Fitting a minibinder to a Nocardioides ANTAR domain protein

A binder for this site had to meet two kinds of chemistry at once. The target, an ANTAR domain-containing protein from Nocardioides, offered a greasy stretch of helix beside a surface crowded with arginine and lysine. Nonpolar side chains gain from being covered, whereas charged ones need a partner when they lose their water.

The target sequence was: MAIINEKSAADLETVNTQLQRALDSRVVLEQAKGIVANAGEVNVRDAFVLLRHYARDHGRKLTDVAAEVVSRDLRSTTVLEHARARLS

The starting binder, 68 residues in three helices, was: SFIELFIEYRELYNMTSDEGDREAEKLRKKVEKEIRRLEAEGSEELAALIAITKELIAEHTDYLEASQ

In silico complex, binder last:
């Protein structure tokens, strides 16, 4: 990554940390989509919708819900069941 | 910078709220403009981040259309 002389070293360190955090949490989200897609026998596009609806309805950040699915603190079946209740 | 725009857009996208979605939509135009500028300049050092950002925009836009 190119760094412009116009920024202080502290500012660049903060931005790099934020970027790395964002990229790491993106990987976690992709993992969560795969888990939900497999468990629900849906494509990853639909899995994303299910995760986002769960997060929205529980006032949660998407990446936090995704991390809990990957860690198994939140079961993929719970996310899938939420979708069925939402539709009824 | 583009990196800062990406970080901001992603944070709004992760909020999962109507307000976050509205703010992300406003920022999206600026993000897309910067992508066009960087691609016109032939920037290779941000190519991977640009690709990731395009995927994020498409996924988010697709979700918003499906929810309407």
């Amino acid at each position: 990554m190119a760094i412009i002389n116009e920024k202080s070293a502290a500012d660049l360190e903060t931005v790099n940390t934020q970027l790395q955090r964002a990229l790491d949490s993106r990987v976690v989200l992709e993992q969560a989509k795969g888990i939900v897609a497999n468990a629900g026998e849906v494509n990853v596009r639909d899995a994303f919708v299910l995760l986002r609806h769960y997060a929205r309805d529980h006032g949660r950040k998407l990446t936090d819900v995704a991390a809990e699915v990957v860690s198994r603190d939140l079961r993929s079946t719970t996310v899938l069941e939420h979708a069925r209740a939402r539709l009824s | 910078s583009f990196i800062e725009l990406f970080i901001e857009y992603r944070e709004l996208y992760n909020m999962t709220s109507d307000e976050g979605d509205r703010e992300a939509e406003k920022l999206r135009k600026k993000v897309e403009k910067e992508i066009r500028r960087l691609e016109a300049e032939g920037s290779e050092e941000l190519a991977a981040l640009i690709a990731i950002t395009k995927e994020l925009i498409a996924e988010h836009t697709d979700y918003l259309e499906a929810s309407q």

Every structure and binding outcome here came from a structure prediction model, so each is presumably a fair estimate, but none was measured. Each step made one substitution in the working design, the best binder up to that point.

The first step was p.Glu59Asp, in the binder's third helix. Glu59 formed a salt bridge with target Lys33, rested against target Phe48 and lay near the like charge of target Glu30. The model found the variant about as likely to bind, and the working design stayed. Although the pose shifted, aspartate kept all these relationships, suggesting that a shorter acid could do the same job.

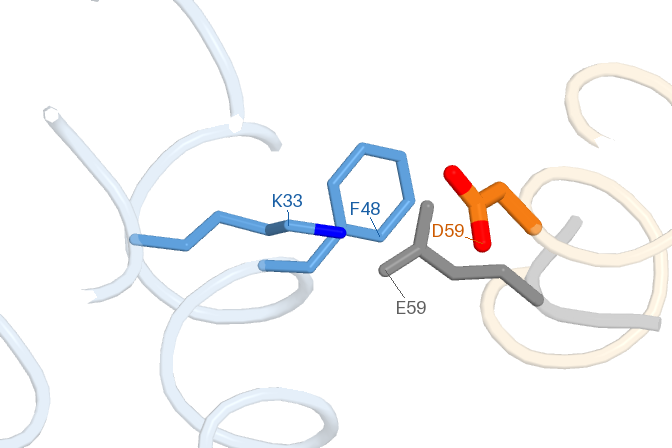
The p.Glu59Asp substitution, with the old side chain gray, the new one orange, and target Lys33 and Phe48 blue. Only one of the repeated predictions is pictured each time, with dashes for its possible hydrogen bonds; the discussion ignores those that don't recur across predictions.

Next came p.Asn14Gln, in the first helix. Asn14 shared a backbone hydrogen bond with target Leu62 and leaned on target Thr63. The predicted chance of binding hardly moved, so asparagine remained. Glutamine preserved the backbone link and added hydrogen bonds to Thr63, which may have been worth little more than the bonds to water they replaced.

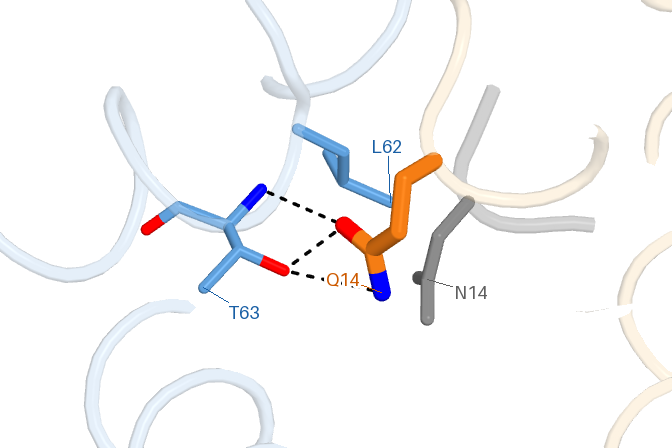
Binder p.Asn14Gln beside target Leu62 and Thr63.

One residue along, p.Met15Glu replaced a methionine that only grazed target Arg60. By the model, this variant was more likely to bind, and it became the working design. Glutamate also only grazed Arg60, so direct contacts did not explain the gain, though an acid may suit such positive surroundings. Elsewhere, binder Arg10 gained a hydrogen bond to target Gln18 and came near target Arg21.

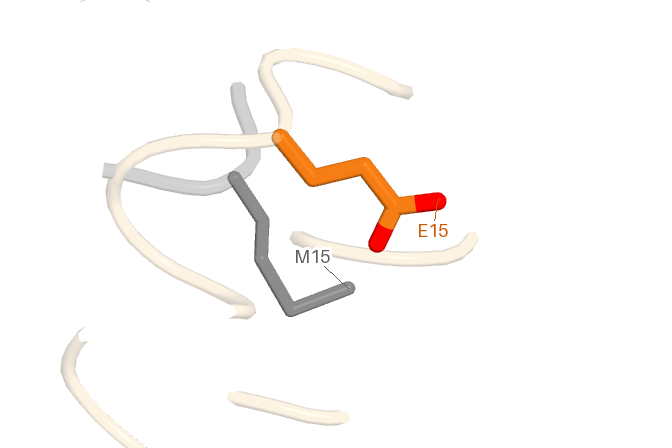
Binder p.Met15Glu, with no target residue close enough to draw.

With p.Asn14Phe, an aromatic ring replaced the amide that lay against target Thr63, beside the backbone bond to target Leu62. Binding became less likely in the model, and the substitution was dropped. The backbone bond survived, and the ring contacted both residues. Since glutamine had been tolerated, this spot probably preferred a polar amide to a bulky hydrophobe.

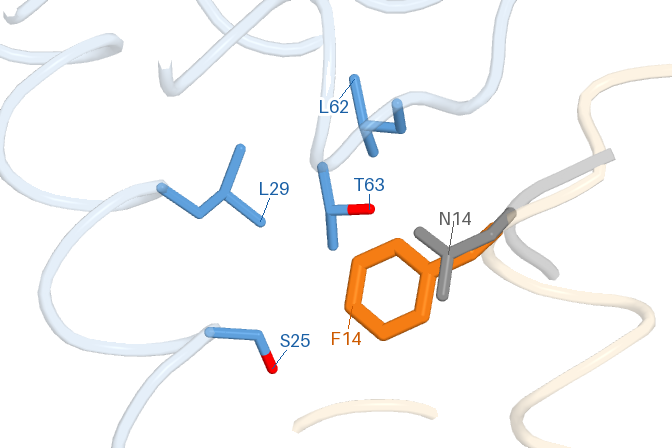
Binder p.Asn14Phe among target Ser25, Leu29, Leu62 and Thr63.

The following step, p.Arg10Gln, changed the first-helix arginine that now bonded to target Gln18 and sat near positive target Arg21. The model rated the result more likely to bind, and it was carried forward. Glutamine hydrogen-bonded to the target's Ala22 backbone and Ser25 while nestling against its Ala22 and Arg26. Binder Ile3 and Phe6 also gained contact with target Leu19. A neutral amide plausibly removed repulsion while still supplying hydrogen bonds.

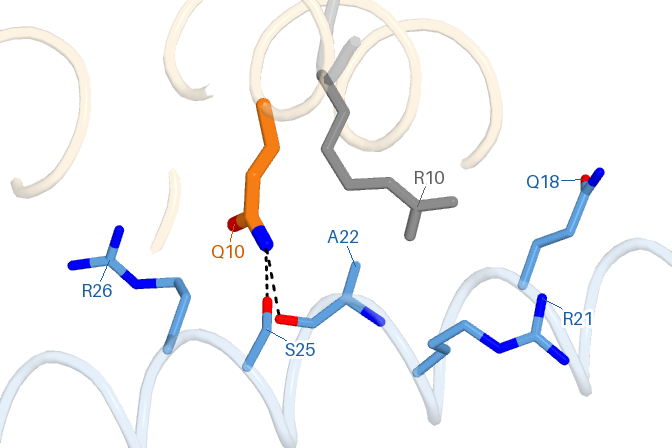
Binder p.Arg10Gln with target Gln18, Arg21, Ala22, Ser25 and Arg26.

A turn further along that helix came p.Tyr13Leu. Tyr13 lay against target Leu29, Phe48 and Leu62, and its backbone hydrogen-bonded to target Arg52. The leucine version was more likely to bind, by the model, and took over as the working design. Only the backbone bond remained, but binder Ile52 and Glu55 gained contact with target Arg26. Perhaps removing the large ring let the third helix settle more favorably.

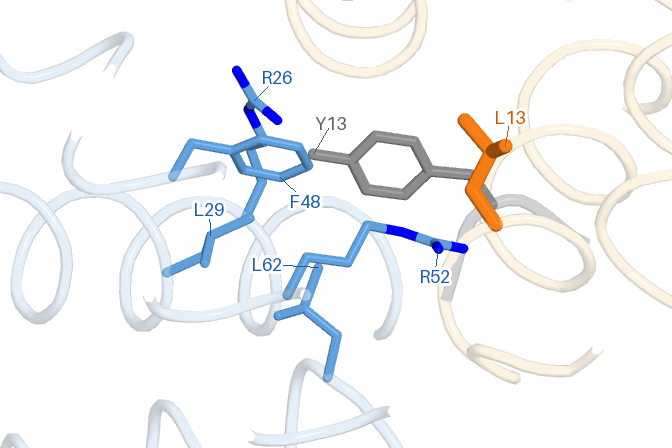
Binder p.Tyr13Leu with target Arg26, Leu29, Phe48, Arg52 and Leu62.

In the third helix, p.Glu55Gln neutralized an acid that paired with target Arg26 but also sat near target Glu30. The modelled likelihood of binding was much the same, and glutamate stayed. Glutamine gave up the salt bridge and hydrogen-bonded to Glu30, so the lost attraction may have been offset by relief from repulsion.

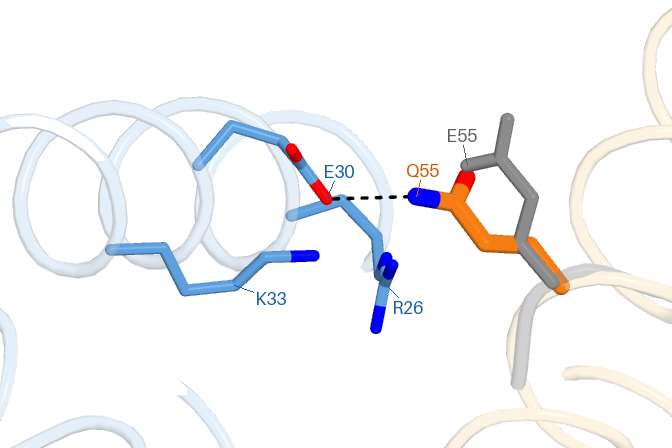
Binder p.Glu55Gln near target Arg26, Glu30 and Lys33.

Then p.Glu59Met altered a glutamate that by now bridged to both Arg26 and Lys33 of the target, while still touching its Phe48 and neighboring its Glu30. The model judged this variant far less likely to bind, and it was discarded. Methionine lay against Lys33 and Phe48 without any salt bridge, and binder Leu56 lost contact with Arg26. Nonpolar packing apparently could not replace charge pairing.

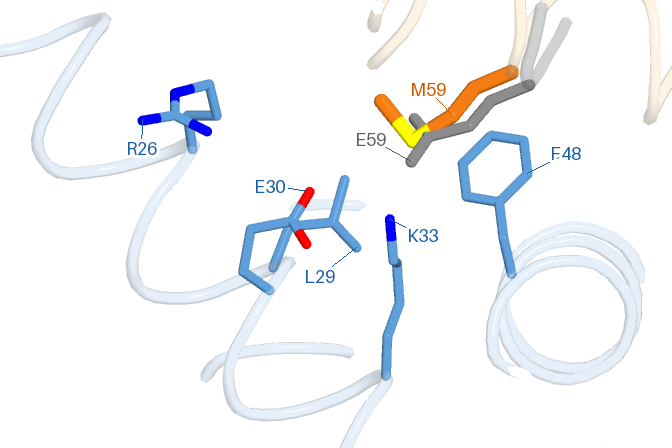
Binder p.Glu59Met among target Arg26, Leu29, Glu30, Lys33 and Phe48.

At the same position, p.Glu59Ala cut the partner of target Arg26 and Lys33 down to a methyl group. This left the design less likely to bind in the model, so Glu59 was retained. Alanine touched only target Phe48, and binder Leu56 again parted from Arg26. The missing carboxylate was the likeliest cause.

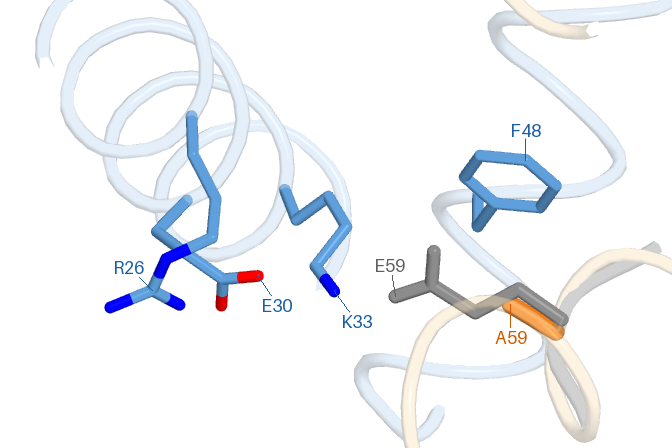
Binder p.Glu59Ala with target Arg26, Glu30, Lys33 and Phe48.

Next door, p.His60Ile replaced a histidine that made only glancing contact with target Phe48 and Arg52. Predicted binding was about as likely as before, and the working design stood. Isoleucine settled against Arg52, but binder Phe6 and Gln10 lost packing around target Ala22. A gain at one end of the interface may have cancelled a loss at the other.

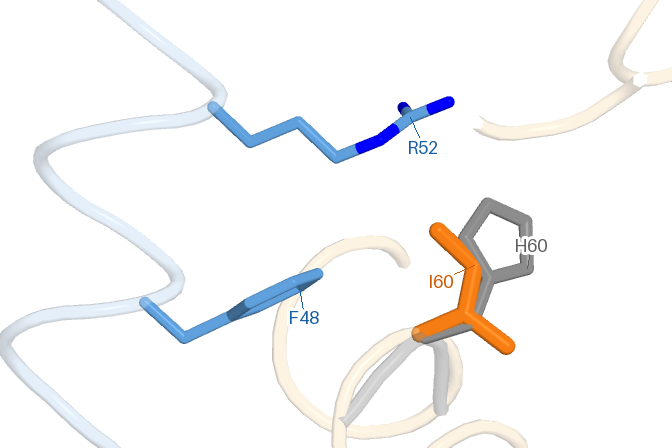
Binder p.His60Ile beside target Phe48 and Arg52.

In the second helix, p.Asp18Lys reversed the charge of a residue salt-bridged to target Arg56. The model saw no real difference in the chance of binding, and aspartate was kept. Lysine scarcely reached Arg56, which gained a hydrogen bond from binder Tyr63. Either that compensated, or the original bridge contributed little, as is common for pairs exposed to water.

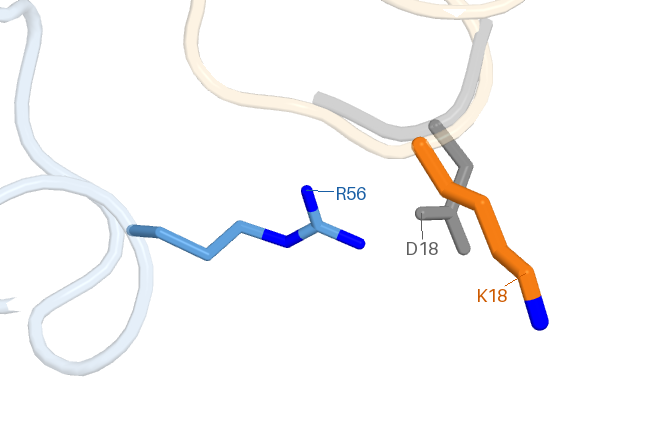
Binder p.Asp18Lys next to target Arg56.

Back in the first helix, p.Ile7Thr changed a side chain that nestled against target Gln18 and Leu19. Binding was far less likely by the model, and isoleucine stayed. Threonine merely brushed Gln18, and nearby contacts rearranged, with binder Ile3 and Phe6 both leaving Leu19. The smaller, more polar residue seemed to unsettle the whole hydrophobic cluster.

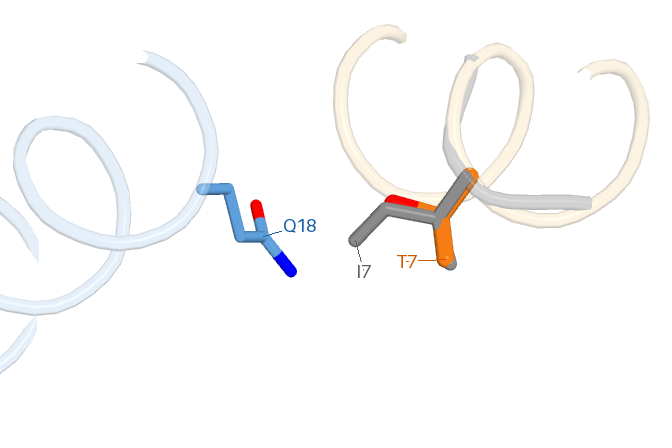
Binder p.Ile7Thr near target Gln18, with the old binder laid onto the new pose.

The next step, p.Glu59Tyr, put a phenol in place of the acid that paired with target Arg26 and Lys33. The variant came out far less likely to bind in the prediction and was set aside. Tyrosine hydrogen-bonded to Lys33 and pressed against the target's Lys33, Arg45 and Phe48. Those contacts evidently did not repay the lost salt bridges.

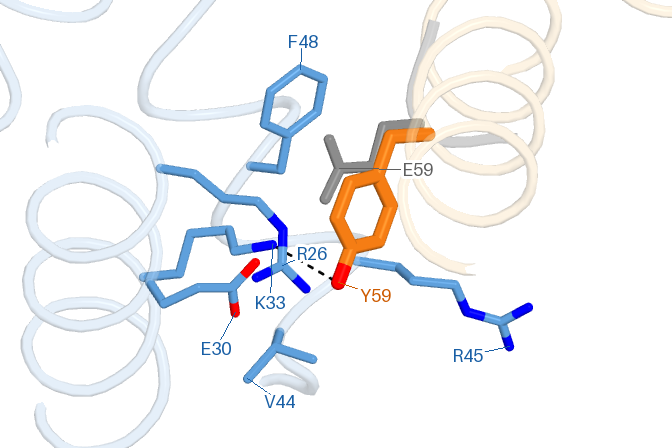
Binder p.Glu59Tyr among target Arg26, Glu30, Lys33, Val44, Arg45 and Phe48.

With p.Glu59Val, a short branched side chain replaced the same salt-bridging glutamate beside target Phe48. The computed likelihood of binding fell sharply, leaving the working design unchanged. Valine kept only the Phe48 contact. Every uncharged replacement tried here had done worse, pointing to charge as the requirement. Alanine may have cost less because it left more room for water around the target's charges.

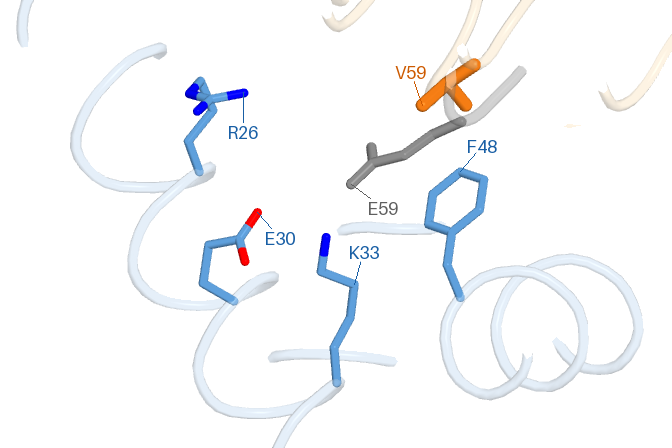
Binder p.Glu59Val with target Arg26, Glu30, Lys33 and Phe48.

The substitution p.Ala58Val enlarged a third-helix residue that scarcely met target Arg45. By the model, the design was about equally likely to bind, and alanine remained. Valine made the same marginal contact, suggesting that this position lay at the rim of the interface.

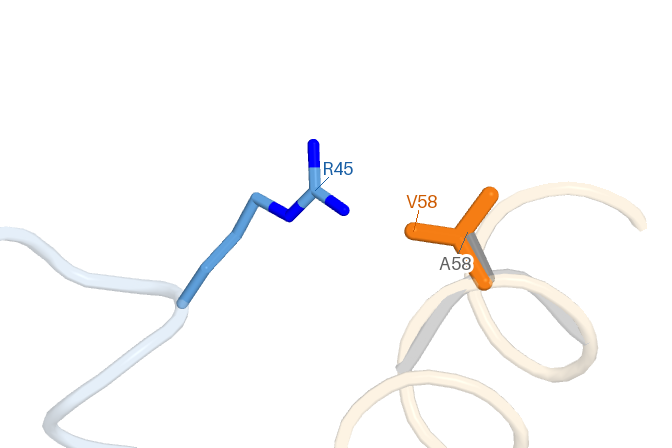
Binder p.Ala58Val beside target Arg45.

Further along that helix, p.Tyr63Glu removed a ring that rested on target Arg52 and His53. The model made this version less likely to bind, so it was not adopted. Glutamate still touched both residues and even formed a salt bridge with Arg52. A broad aromatic face probably suited these flat side chains better than a flexible acid did.

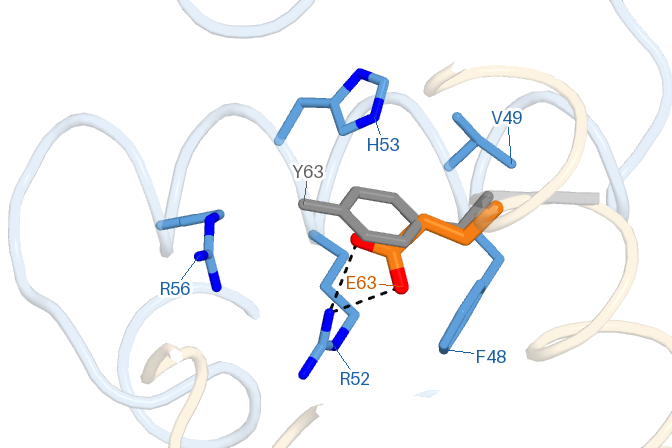
Binder p.Tyr63Glu with target Phe48, Val49, Arg52, His53 and Arg56.

In p.Tyr63Gln, a neutral amide took the ring's place against target Arg52 and His53. Binding was again less likely in the model, and tyrosine stayed. Glutamine touched and hydrogen-bonded to Arg52 but lost His53. Binder Ser67 also lost its bond to His53, and binder Glu55 its bridge to target Arg26. With both acid and amide falling short, the missing ring seemed the common cause.

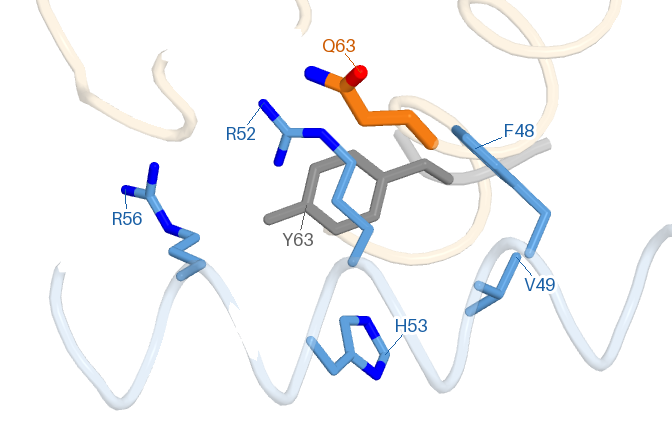
Binder p.Tyr63Gln with target Phe48, Val49, Arg52, His53 and Arg56.

The step p.Glu55Asp shortened the acid that bridged to target Arg26 near target Glu30. The predicted chance of binding was essentially unchanged, and glutamate was kept. Aspartate hardly reached Arg26 but also drew away from Glu30. As with glutamine, an attraction and a repulsion seemed to disappear together.

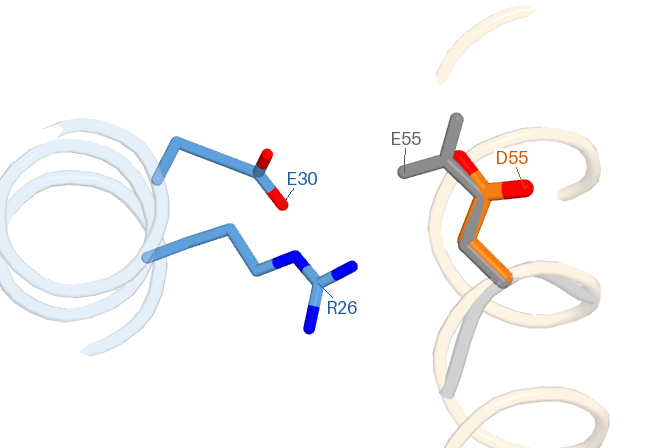
Binder p.Glu55Asp near target Arg26 and Glu30.

The best design overall carried p.Met15Glu, p.Arg10Gln and p.Tyr13Leu. By the model, it was far more likely to bind than the starting binder, and its interface was predicted with confidence.

Its sequence was: SFIELFIEYQELLNETSDEGDREAEKLRKKVEKEIRRLEAEGSEELAALIAITKELIAEHTDYLEASQ

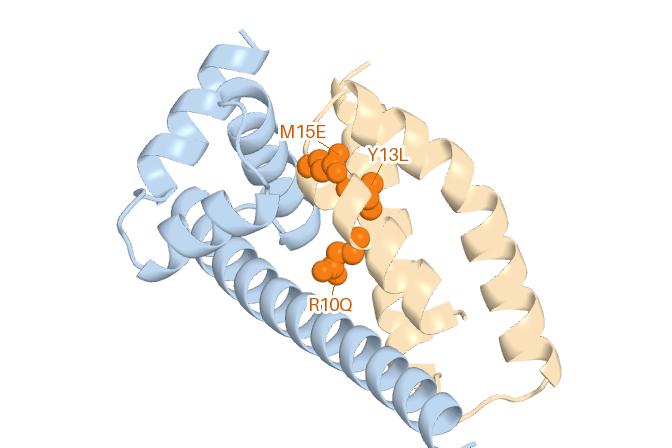
The final complex, with the target pale blue, the binder pale orange, and the substituted Gln10, Leu13 and Glu15 side chains as orange spheres.

The predictions favored a binder with a hydrophobic anchor and a charged one. Binder Ile7, supported by Ile3 and Phe6, covered the patch around target Leu19, while an acid at binder position 59 paired with target Arg26 and Lys33. Aspartate also served there, though it was tried only in the starting design. Around these anchors, the model preferred the binder to have an aromatic ring at 63 against target Arg52 and His53, neutral amides at 10 and 14, leucine over tyrosine at 13, and glutamate over methionine at 15. Binder positions 18, 55, 58 and 60 tolerated the substitutions tried, even where a salt bridge was lost.

The binder features to avoid, by these predictions, were a positive charge at 10, a bulky hydrophobe at 14 and loss of the ring at 63, and above all a small polar residue at 7 or an uncharged one at 59.